Biochemist: What is the starting design, and how does it sit on its target, a four helix bundle protein from Pseudomonadota?

Target sequence: MADGRVGVATSVWDMIVFQKAYAAALEIHRIAQTFPKHEQYELASQLRRSSKSICANLAEGRARQQGSTAEFRRFALIALGSTDESALWCRFAKDLGYLTEDQFQKLSGQYVEIAKMLNGLIAKLK

Starting 65-residue minibinder: DSEEILAEFKELVKNGKKSEVESEFRKLKKKFLKELRSGEEISKEESKAMYEIFRLYRRYKRENA

Folding the sequences together gives this model.
Amino acid sequence: MADGRVGVATSVWDMIVFQKAYAAALEIHRIAQTFPKHEQYELASQLRRSSKSICANLAEGRARQQGSTAEFRRFALIALGSTDESALWCRFAKDLGYLTEDQFQKLSGQYVEIAKMLNGLIAKLK
Amino acid sequence: DSEEILAEFKELVKNGKKSEVESEFRKLKKKFLKELRSGEEISKEESKAMYEIFRLYRRYKRENA
Repeated sequence: MADGRVGVATSVWDMIVFQKAYAAALEIHRIAQTFPKHEQYELASQLRRSSKSICANLAEGRARQQGSTAEFRRFALIALGSTDESALWCRFAKDLGYLTEDQFQKLSGQYVEIAKMLNGLIAKLK
Repeated sequence: DSEEILAEFKELVKNGKKSEVESEFRKLKKKFLKELRSGEEISKEESKAMYEIFRLYRRYKRENA
């Protein structure tokens, strides 16, 4: 039965915040490959993990949405934490010389936007 | 200053109790994330020191798991 969810997106792929997080994760994946070899098990690994975690937690929360708004909200909060973590790793990558200023500004802006959208989602799910 | 904070954290991971290491790391991380989100000026020296603190903490956790 389609109770209150008729006309709502049926896939996490319809969520704008997910699309933005996914695009950022793909860009991170490509750029992190250029980091020094010693960072492949350190900063690059952490950044790839945290950027993909945003997507994974949104997907998990979306899958639980029909059963529990509280569960969706909990996974959105985890995704927000991963967003902050991704911004943190990007800042380290810039200051260590692995990202250009332009690359950093683009990625940082993407994560600021994702964080704003997640905060809006979290507030809506109260 | 950032060099001093890093030196203190190095001593803490060598000599401190698990609860003290966890508490101090959480405090430093929270402060740094707050500064980053607020758009405050963070020097490269402060950023590099914080990155080293993250590395030390990750090593500490592996060795004390």

Structural biologist: All structures and binding effects here are computed, not measured. Binder helices 2 and 3 lie across a hydrophobic patch formed by target Leu88, Trp89 and Phe92. Binder Phe32, Leu33, Met50, Tyr51 and Phe54 cover it, while around the rim binder Arg37, Ser47 and Arg58 meet target Asp84, Asp95 and Glu42, respectively. Each mutant alters the best binder so far, the template, and is compared with it.

Biochemist: What do Arg37Lys, Ser47Glu and Phe54Arg do together?

Structural biologist: Predicted affinity falls sharply, and no reliable bound arrangement emerges. Glutamate puts a negative charge where serine hydrogen-bonds to target Asp95, arginine brings a charge to the hydrophobic patch, and lysine shortens the side chain reaching target Asp84. Any of these could contribute.

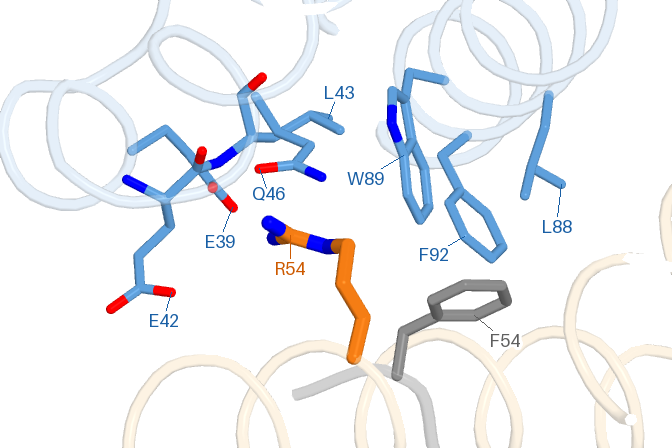
Phe54Arg near target Leu88, Trp89 and Phe92, with the old side chain gray, the new one orange and target residues blue. Dashes in these pictures mark polar contacts in a single prediction; the text follows the consensus of the predictions, so the two can differ.

Biochemist: And Tyr51Trp, in helix 3?

Structural biologist: It underperforms in silico. Tryptophan keeps the hydrogen bond to target Glu39 and still touches Leu43, Phe92 and Leu96, but trades packing against Glu39 for Glu42 and Trp89. The larger ring may fit less comfortably despite reaching new neighbors.

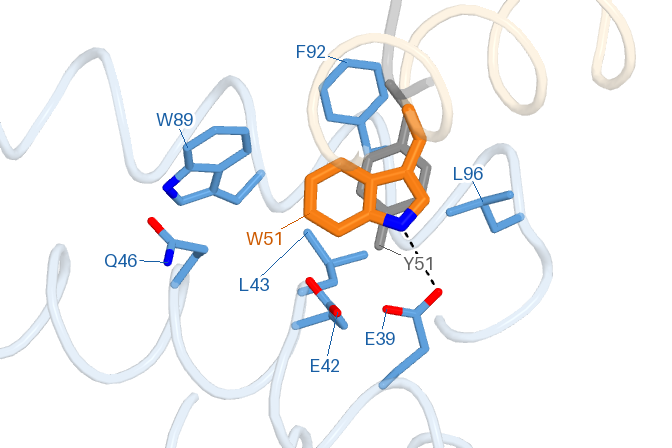
Tyr51Trp among target Glu39, Leu43, Trp89 and Phe92.

Biochemist: What about Phe25Tyr, in helix 2?

Structural biologist: Predicted affinity is essentially unchanged, so the template stays. Neither ring steadily touches the target. Binder Phe54 shifts from target Leu88 and Phe92 toward Gln46, which binder Arg58 leaves, with no evident net effect.

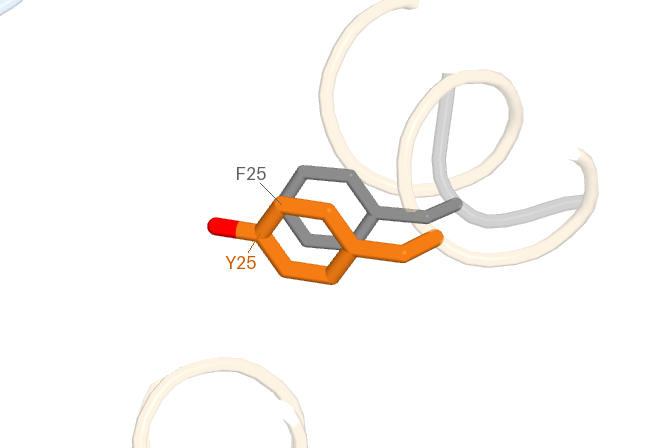
Phe25Tyr, with no target residue close enough to draw.

Biochemist: How do Leu33Ile, Met50His and Arg58Tyr fare?

Structural biologist: This mutant outperforms by a wide margin in silico and becomes the template. Position 33 moves from target Leu88 to Asp84, and histidine takes over methionine's contact with target Phe92. Tyrosine gives up arginine's salt bridge to target Glu42 but stays against Gln46. Elsewhere, binder Lys29 pairs with target Glu85 and binder Leu36 reaches target Ala87, while binder Phe32 leaves the patch. The helices may settle better, though this mutant cannot tell us which mutation matters.

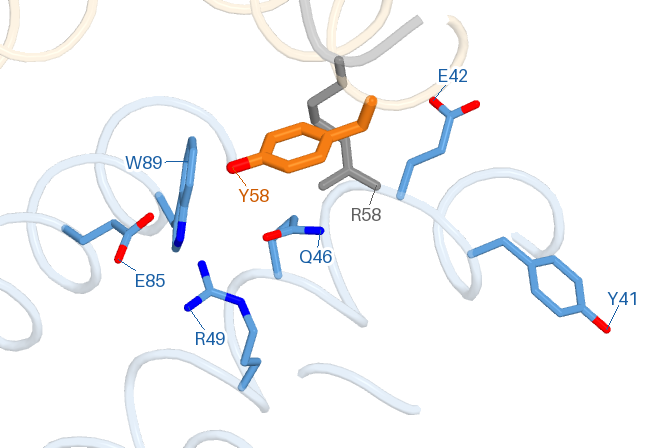
Arg58Tyr beside target Glu42, Gln46, Arg49 and Glu85.

Biochemist: What happens with Lys10Arg?

Structural biologist: It is computed to be neutral and is not kept. This helix 1 position stays positively charged and makes no lasting target contact either way.

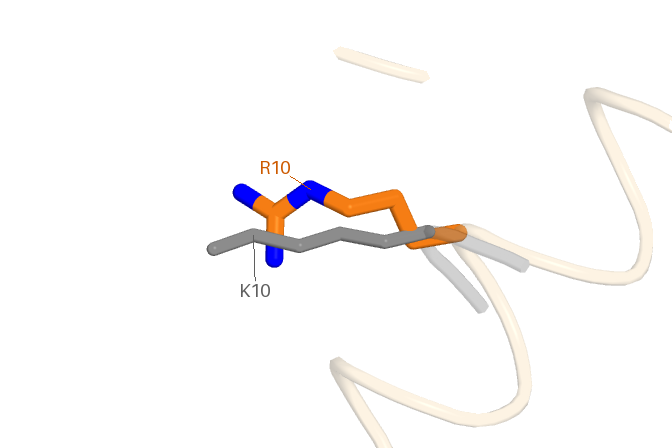
Lys10Arg, with no target residue nearby.

Biochemist: And Phe25Tyr combined with Arg37Met and Phe54Met?

Structural biologist: The combination is computed to be strongly unfavorable. Binder Met37 cannot form the salt bridge and only grazes target Asp84. Binder Met54 keeps target Trp89 but exchanges Leu88 and Phe92 for Leu43, and binder Tyr25 just brushes that tryptophan. Packing against target Asp95 also thins. The lost charge pair is a plausible cause, but it is not isolated.

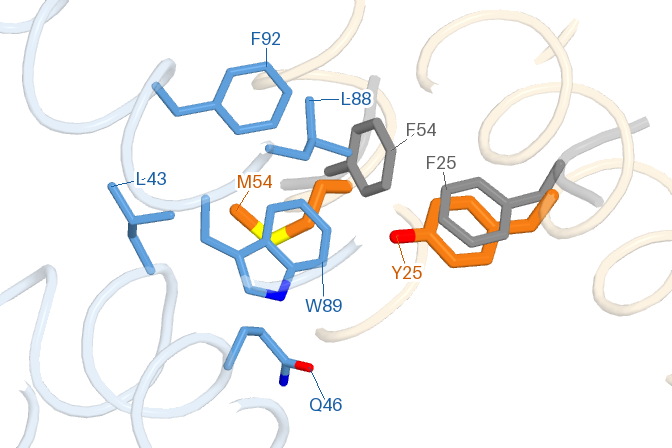
Phe54Met and Phe25Tyr with target Leu43, Leu88, Trp89 and Phe92.

Biochemist: What does Ser19Ala do?

Structural biologist: Predicted affinity holds about level, and serine stays. Alanine generally suits helices, but neither residue engages the target from this part of helix 2.

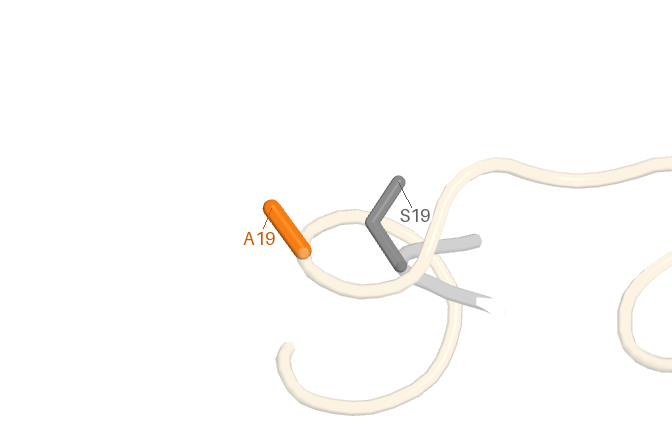
Ser19Ala, with no target residue in drawing range.

Biochemist: And Lys31Ala, further along that helix?

Structural biologist: It underperforms badly in silico. Neither side chain holds a target contact, so direct interactions do not explain it. The effect may be indirect: binder Phe32 and Ile33 move onto target Leu88, while contacts from binder Ile33 to target Asp84 and binder Leu36 to target Ala87 disappear.

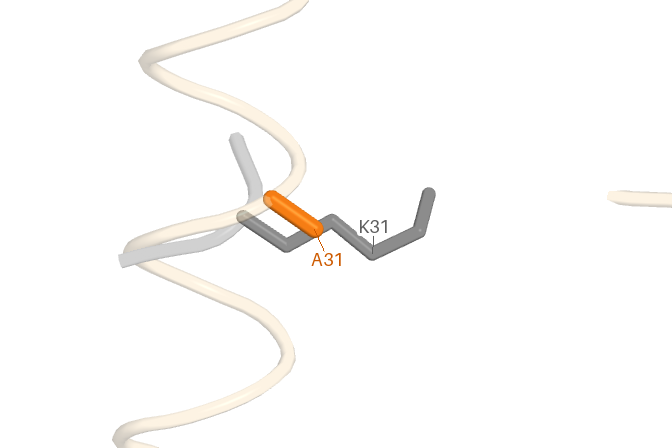
Lys31Ala, with no target residue near enough to show.

Biochemist: What comes of Ile33Lys, Arg37Gln and Tyr51Phe?

Structural biologist: Predicted affinity falls steeply, and the binder cannot be placed with confidence. Glutamine lacks the charge that pairs with target Asp84, and lysine replaces the branched side chain resting there. Phenylalanine lacks the hydroxyl for hydrogen bonding to target Glu39 and the Leu43 backbone. Losing polar anchors on both helices may be too much.

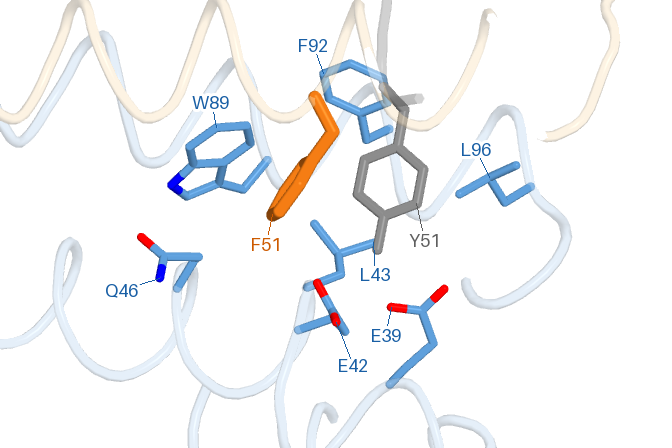
Tyr51Phe with target Glu39, Leu43, Phe92 and Leu96.

Biochemist: How about Glu45Thr with Glu52Leu?

Structural biologist: The pair is computed to be favorable and joins the template. Neither helix 3 position steadily contacts the target, before or after. However, binder Tyr51 gains target Trp89 and binder Tyr58 hydrogen-bonds to target Glu85, while binder Arg55 loses its salt bridge to target Glu42. Shedding negative charge might help against this acidic site.

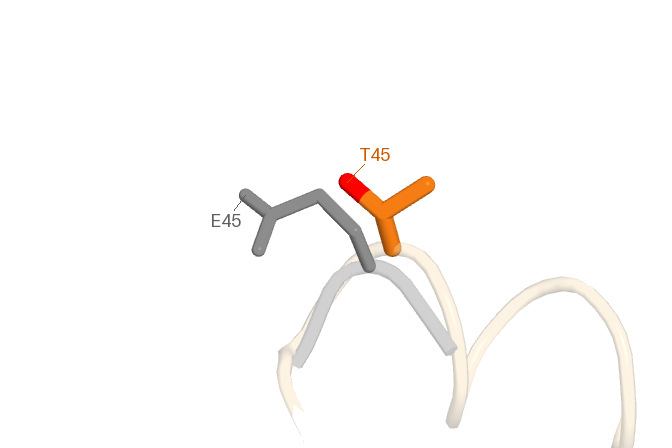
Glu45Thr, with no target residue close by.

Biochemist: What about Leu36Met and Arg37Thr, in helix 2?

Structural biologist: Together they are computed to be highly unfavorable. Methionine keeps target Leu88 and Arg91, swaps Ala87 for Phe92, and adds a backbone hydrogen bond to Arg91. Short, uncharged threonine loses target Asp84 altogether, which again suggests that the salt bridge matters.

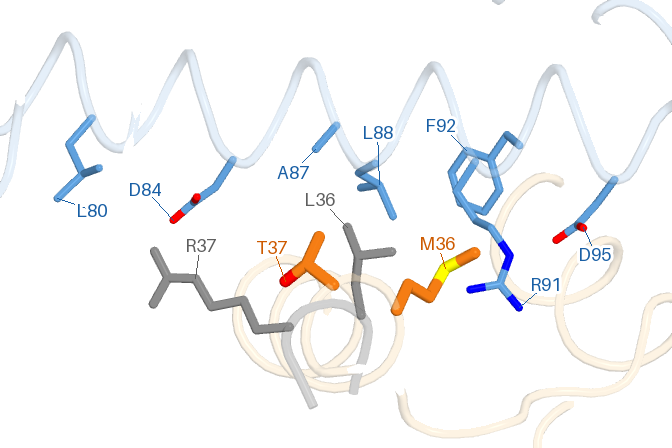
Leu36Met and Arg37Thr near target Asp84, Ala87, Leu88 and Arg91.

Biochemist: And Glu40Met, Phe54His and Arg59Tyr?

Structural biologist: This mutant greatly underperforms in silico, with no dependable docking. In the template, binder Glu40 skims target Arg91 from the loop, binder Phe54 covers the hydrophobic patch, and binder Arg59 pairs with target Glu42. A more polar ring on the patch and a lost charge pair are both possible causes.

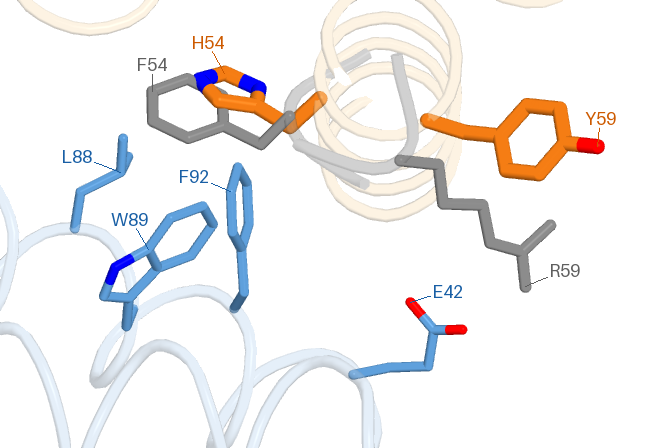
Phe54His and Arg59Tyr with target Glu42, Leu88, Trp89 and Phe92.

Biochemist: What follows from Lys44Glu, Tyr51Gln and Arg55Gln?

Structural biologist: A large fall in predicted affinity, leaving the complex uncertain. Glutamine probably cannot match tyrosine's broad packing across target Leu43, Trp89, Phe92 and Leu96. The other mutations reverse a positive charge beside target Asp95 and remove one beside target Glu42, so the cost may be shared.

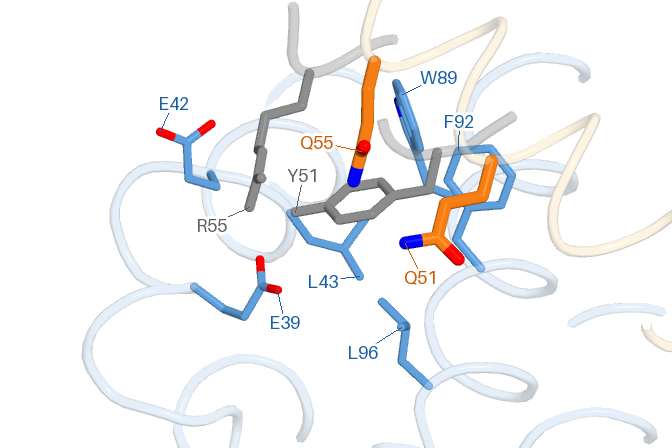
Tyr51Gln and Arg55Gln near target Glu39, Glu42, Leu43 and Phe92.

Biochemist: What does Phe54Met do alone?

Structural biologist: Predicted affinity rises, and this becomes the template. Methionine touches the same target Leu88, Trp89 and Phe92, and its flexible, nonpolar chain may mold to them better than a rigid ring. Since Phe25Tyr alone is neutral, suspicion in the earlier triple mutant turns to Arg37Met, although the templates differ.

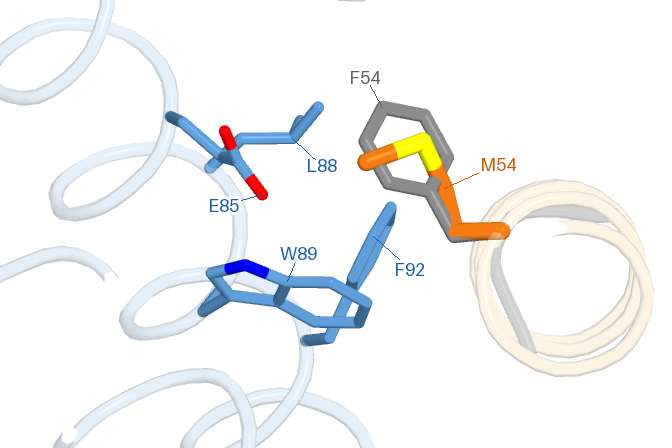
Phe54Met against target Leu88, Trp89 and Phe92.

Biochemist: And Lys29Leu, in helix 2?

Structural biologist: It roughly ties in silico, so lysine remains. The salt bridge to target Glu85 goes, and leucine makes only glancing contact with target Leu88. Apparently some charge pairs are dispensable.

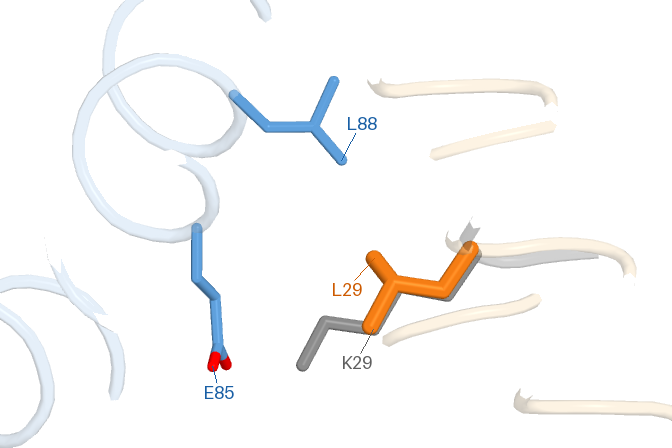
Lys29Leu beside target Glu85 and Leu88.

Biochemist: How do Ile33Val, Ile42Ser and Met54Glu turn out?

Structural biologist: They are computed to be very unfavorable, with no convincing placement. Valine trims the side chain against target Asp84, and serine replaces a loop residue that scarcely reaches target Arg91. Glutamate is the likeliest problem, since burying a charge on the hydrophobic patch should be costly, but its effect is not separated here.

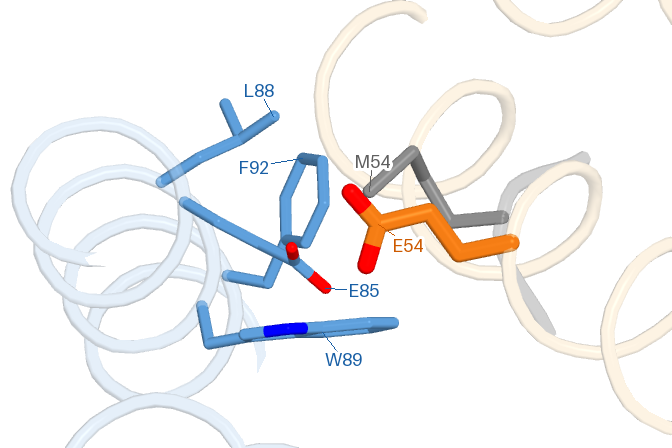
Met54Glu laid onto the template's pose, with target Glu85, Leu88, Trp89 and Phe92.

Biochemist: What about Phe32Val?

Structural biologist: Predicted affinity falls a long way. Valine still touches target Leu88, but binder Leu36, Lys48 and Tyr51 lose target Ala87, Leu96 and Trp89, respectively. New contacts, including binder Met54 with target Leu43, evidently do not compensate. The large ring may help position helices 2 and 3.

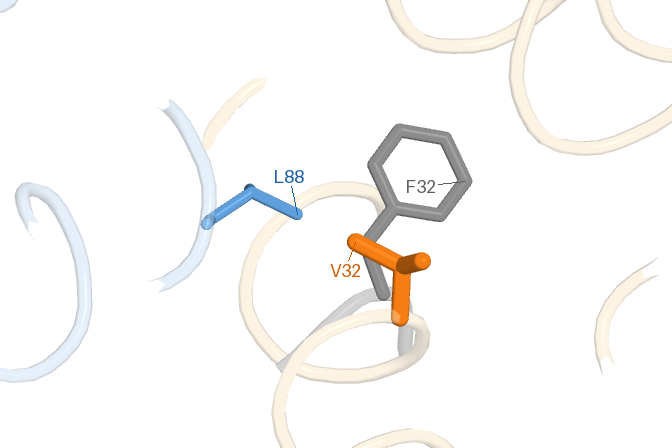
Phe32Val next to target Leu88.

Biochemist: And Tyr51Leu?

Structural biologist: It underperforms severely in silico, and no trustworthy complex forms. Leucine is hydrophobic but offers neither the hydroxyl for target Glu39 nor a flat ring for the surrounding patch. Taken with the tryptophan result, this suggests that both tyrosine's shape and its hydrogen bond count.

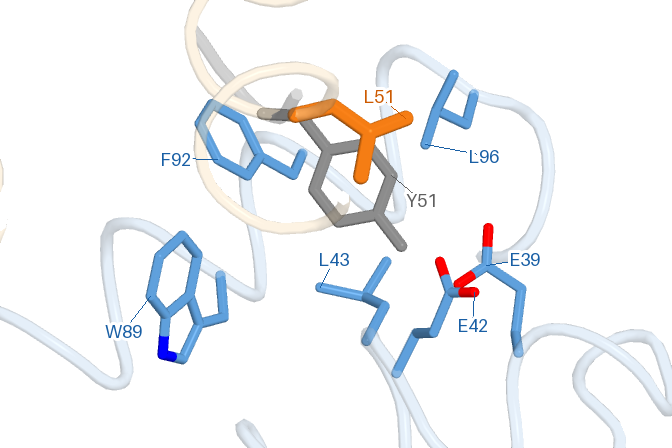
Tyr51Leu among target Glu39, Leu43, Trp89, Phe92 and Leu96.

Biochemist: What does Tyr58Arg do?

Structural biologist: The reversion is computed to be strongly unfavorable, leaving the binder's position unresolved. It removes a ring that lies against target Gln46, Arg49 and Trp89 and hydrogen-bonds to Glu85. Arginine may also be repelled by target Arg49. This supports a role for tyrosine in the earlier gain, though the starting design docks with arginine, so context matters.

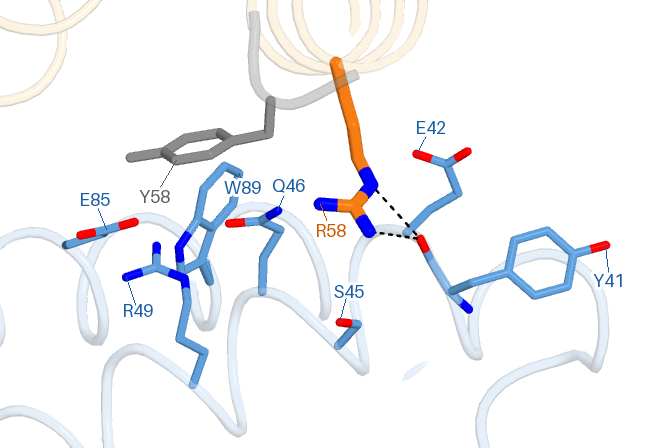
Tyr58Arg near target Gln46, Arg49, Glu85 and Trp89.

Biochemist: Which design is best overall?

Structural biologist: The one carrying Leu33Ile, Glu45Thr, Met50His, Glu52Leu, Phe54Met and Arg58Tyr. It far outperforms the start in silico, and its interface is predicted with confidence.

Final sequence: DSEEILAEFKELVKNGKKSEVESEFRKLKKKFIKELRSGEEISKTESKAHYLIMRLYYRYKRENA

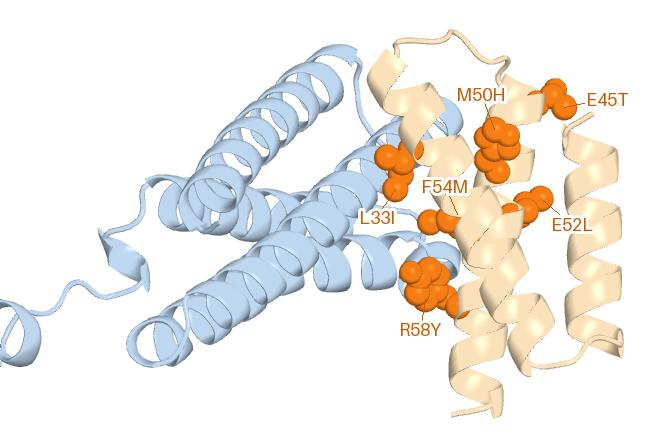
The final complex, with the target pale blue, the binder pale orange and side chains that differ from the start as orange spheres.

Biochemist: So what does this target want from a binder?

Structural biologist: The predictions favor nonpolar cover over target Leu88, Trp89 and Phe92, with polar anchors on the acidic rim. On binder helix 3, that means tyrosines at 51 and 58, which combine ring packing with hydrogen bonds to target Glu39 and Glu85, and a hydrophobic residue at 54, preferably methionine. On helix 2, they favor bulky Phe32, Lys31 despite its lack of target contact, and probably Arg37 opposite target Asp84, although that evidence comes only from combined mutations. Replacing binder Glu45 and Glu52 together is also favored. The changes to avoid are shrinking position 32, replacing either tyrosine and, less certainly, putting charged or polar side chains at 54 or acidic ones beside target Asp95.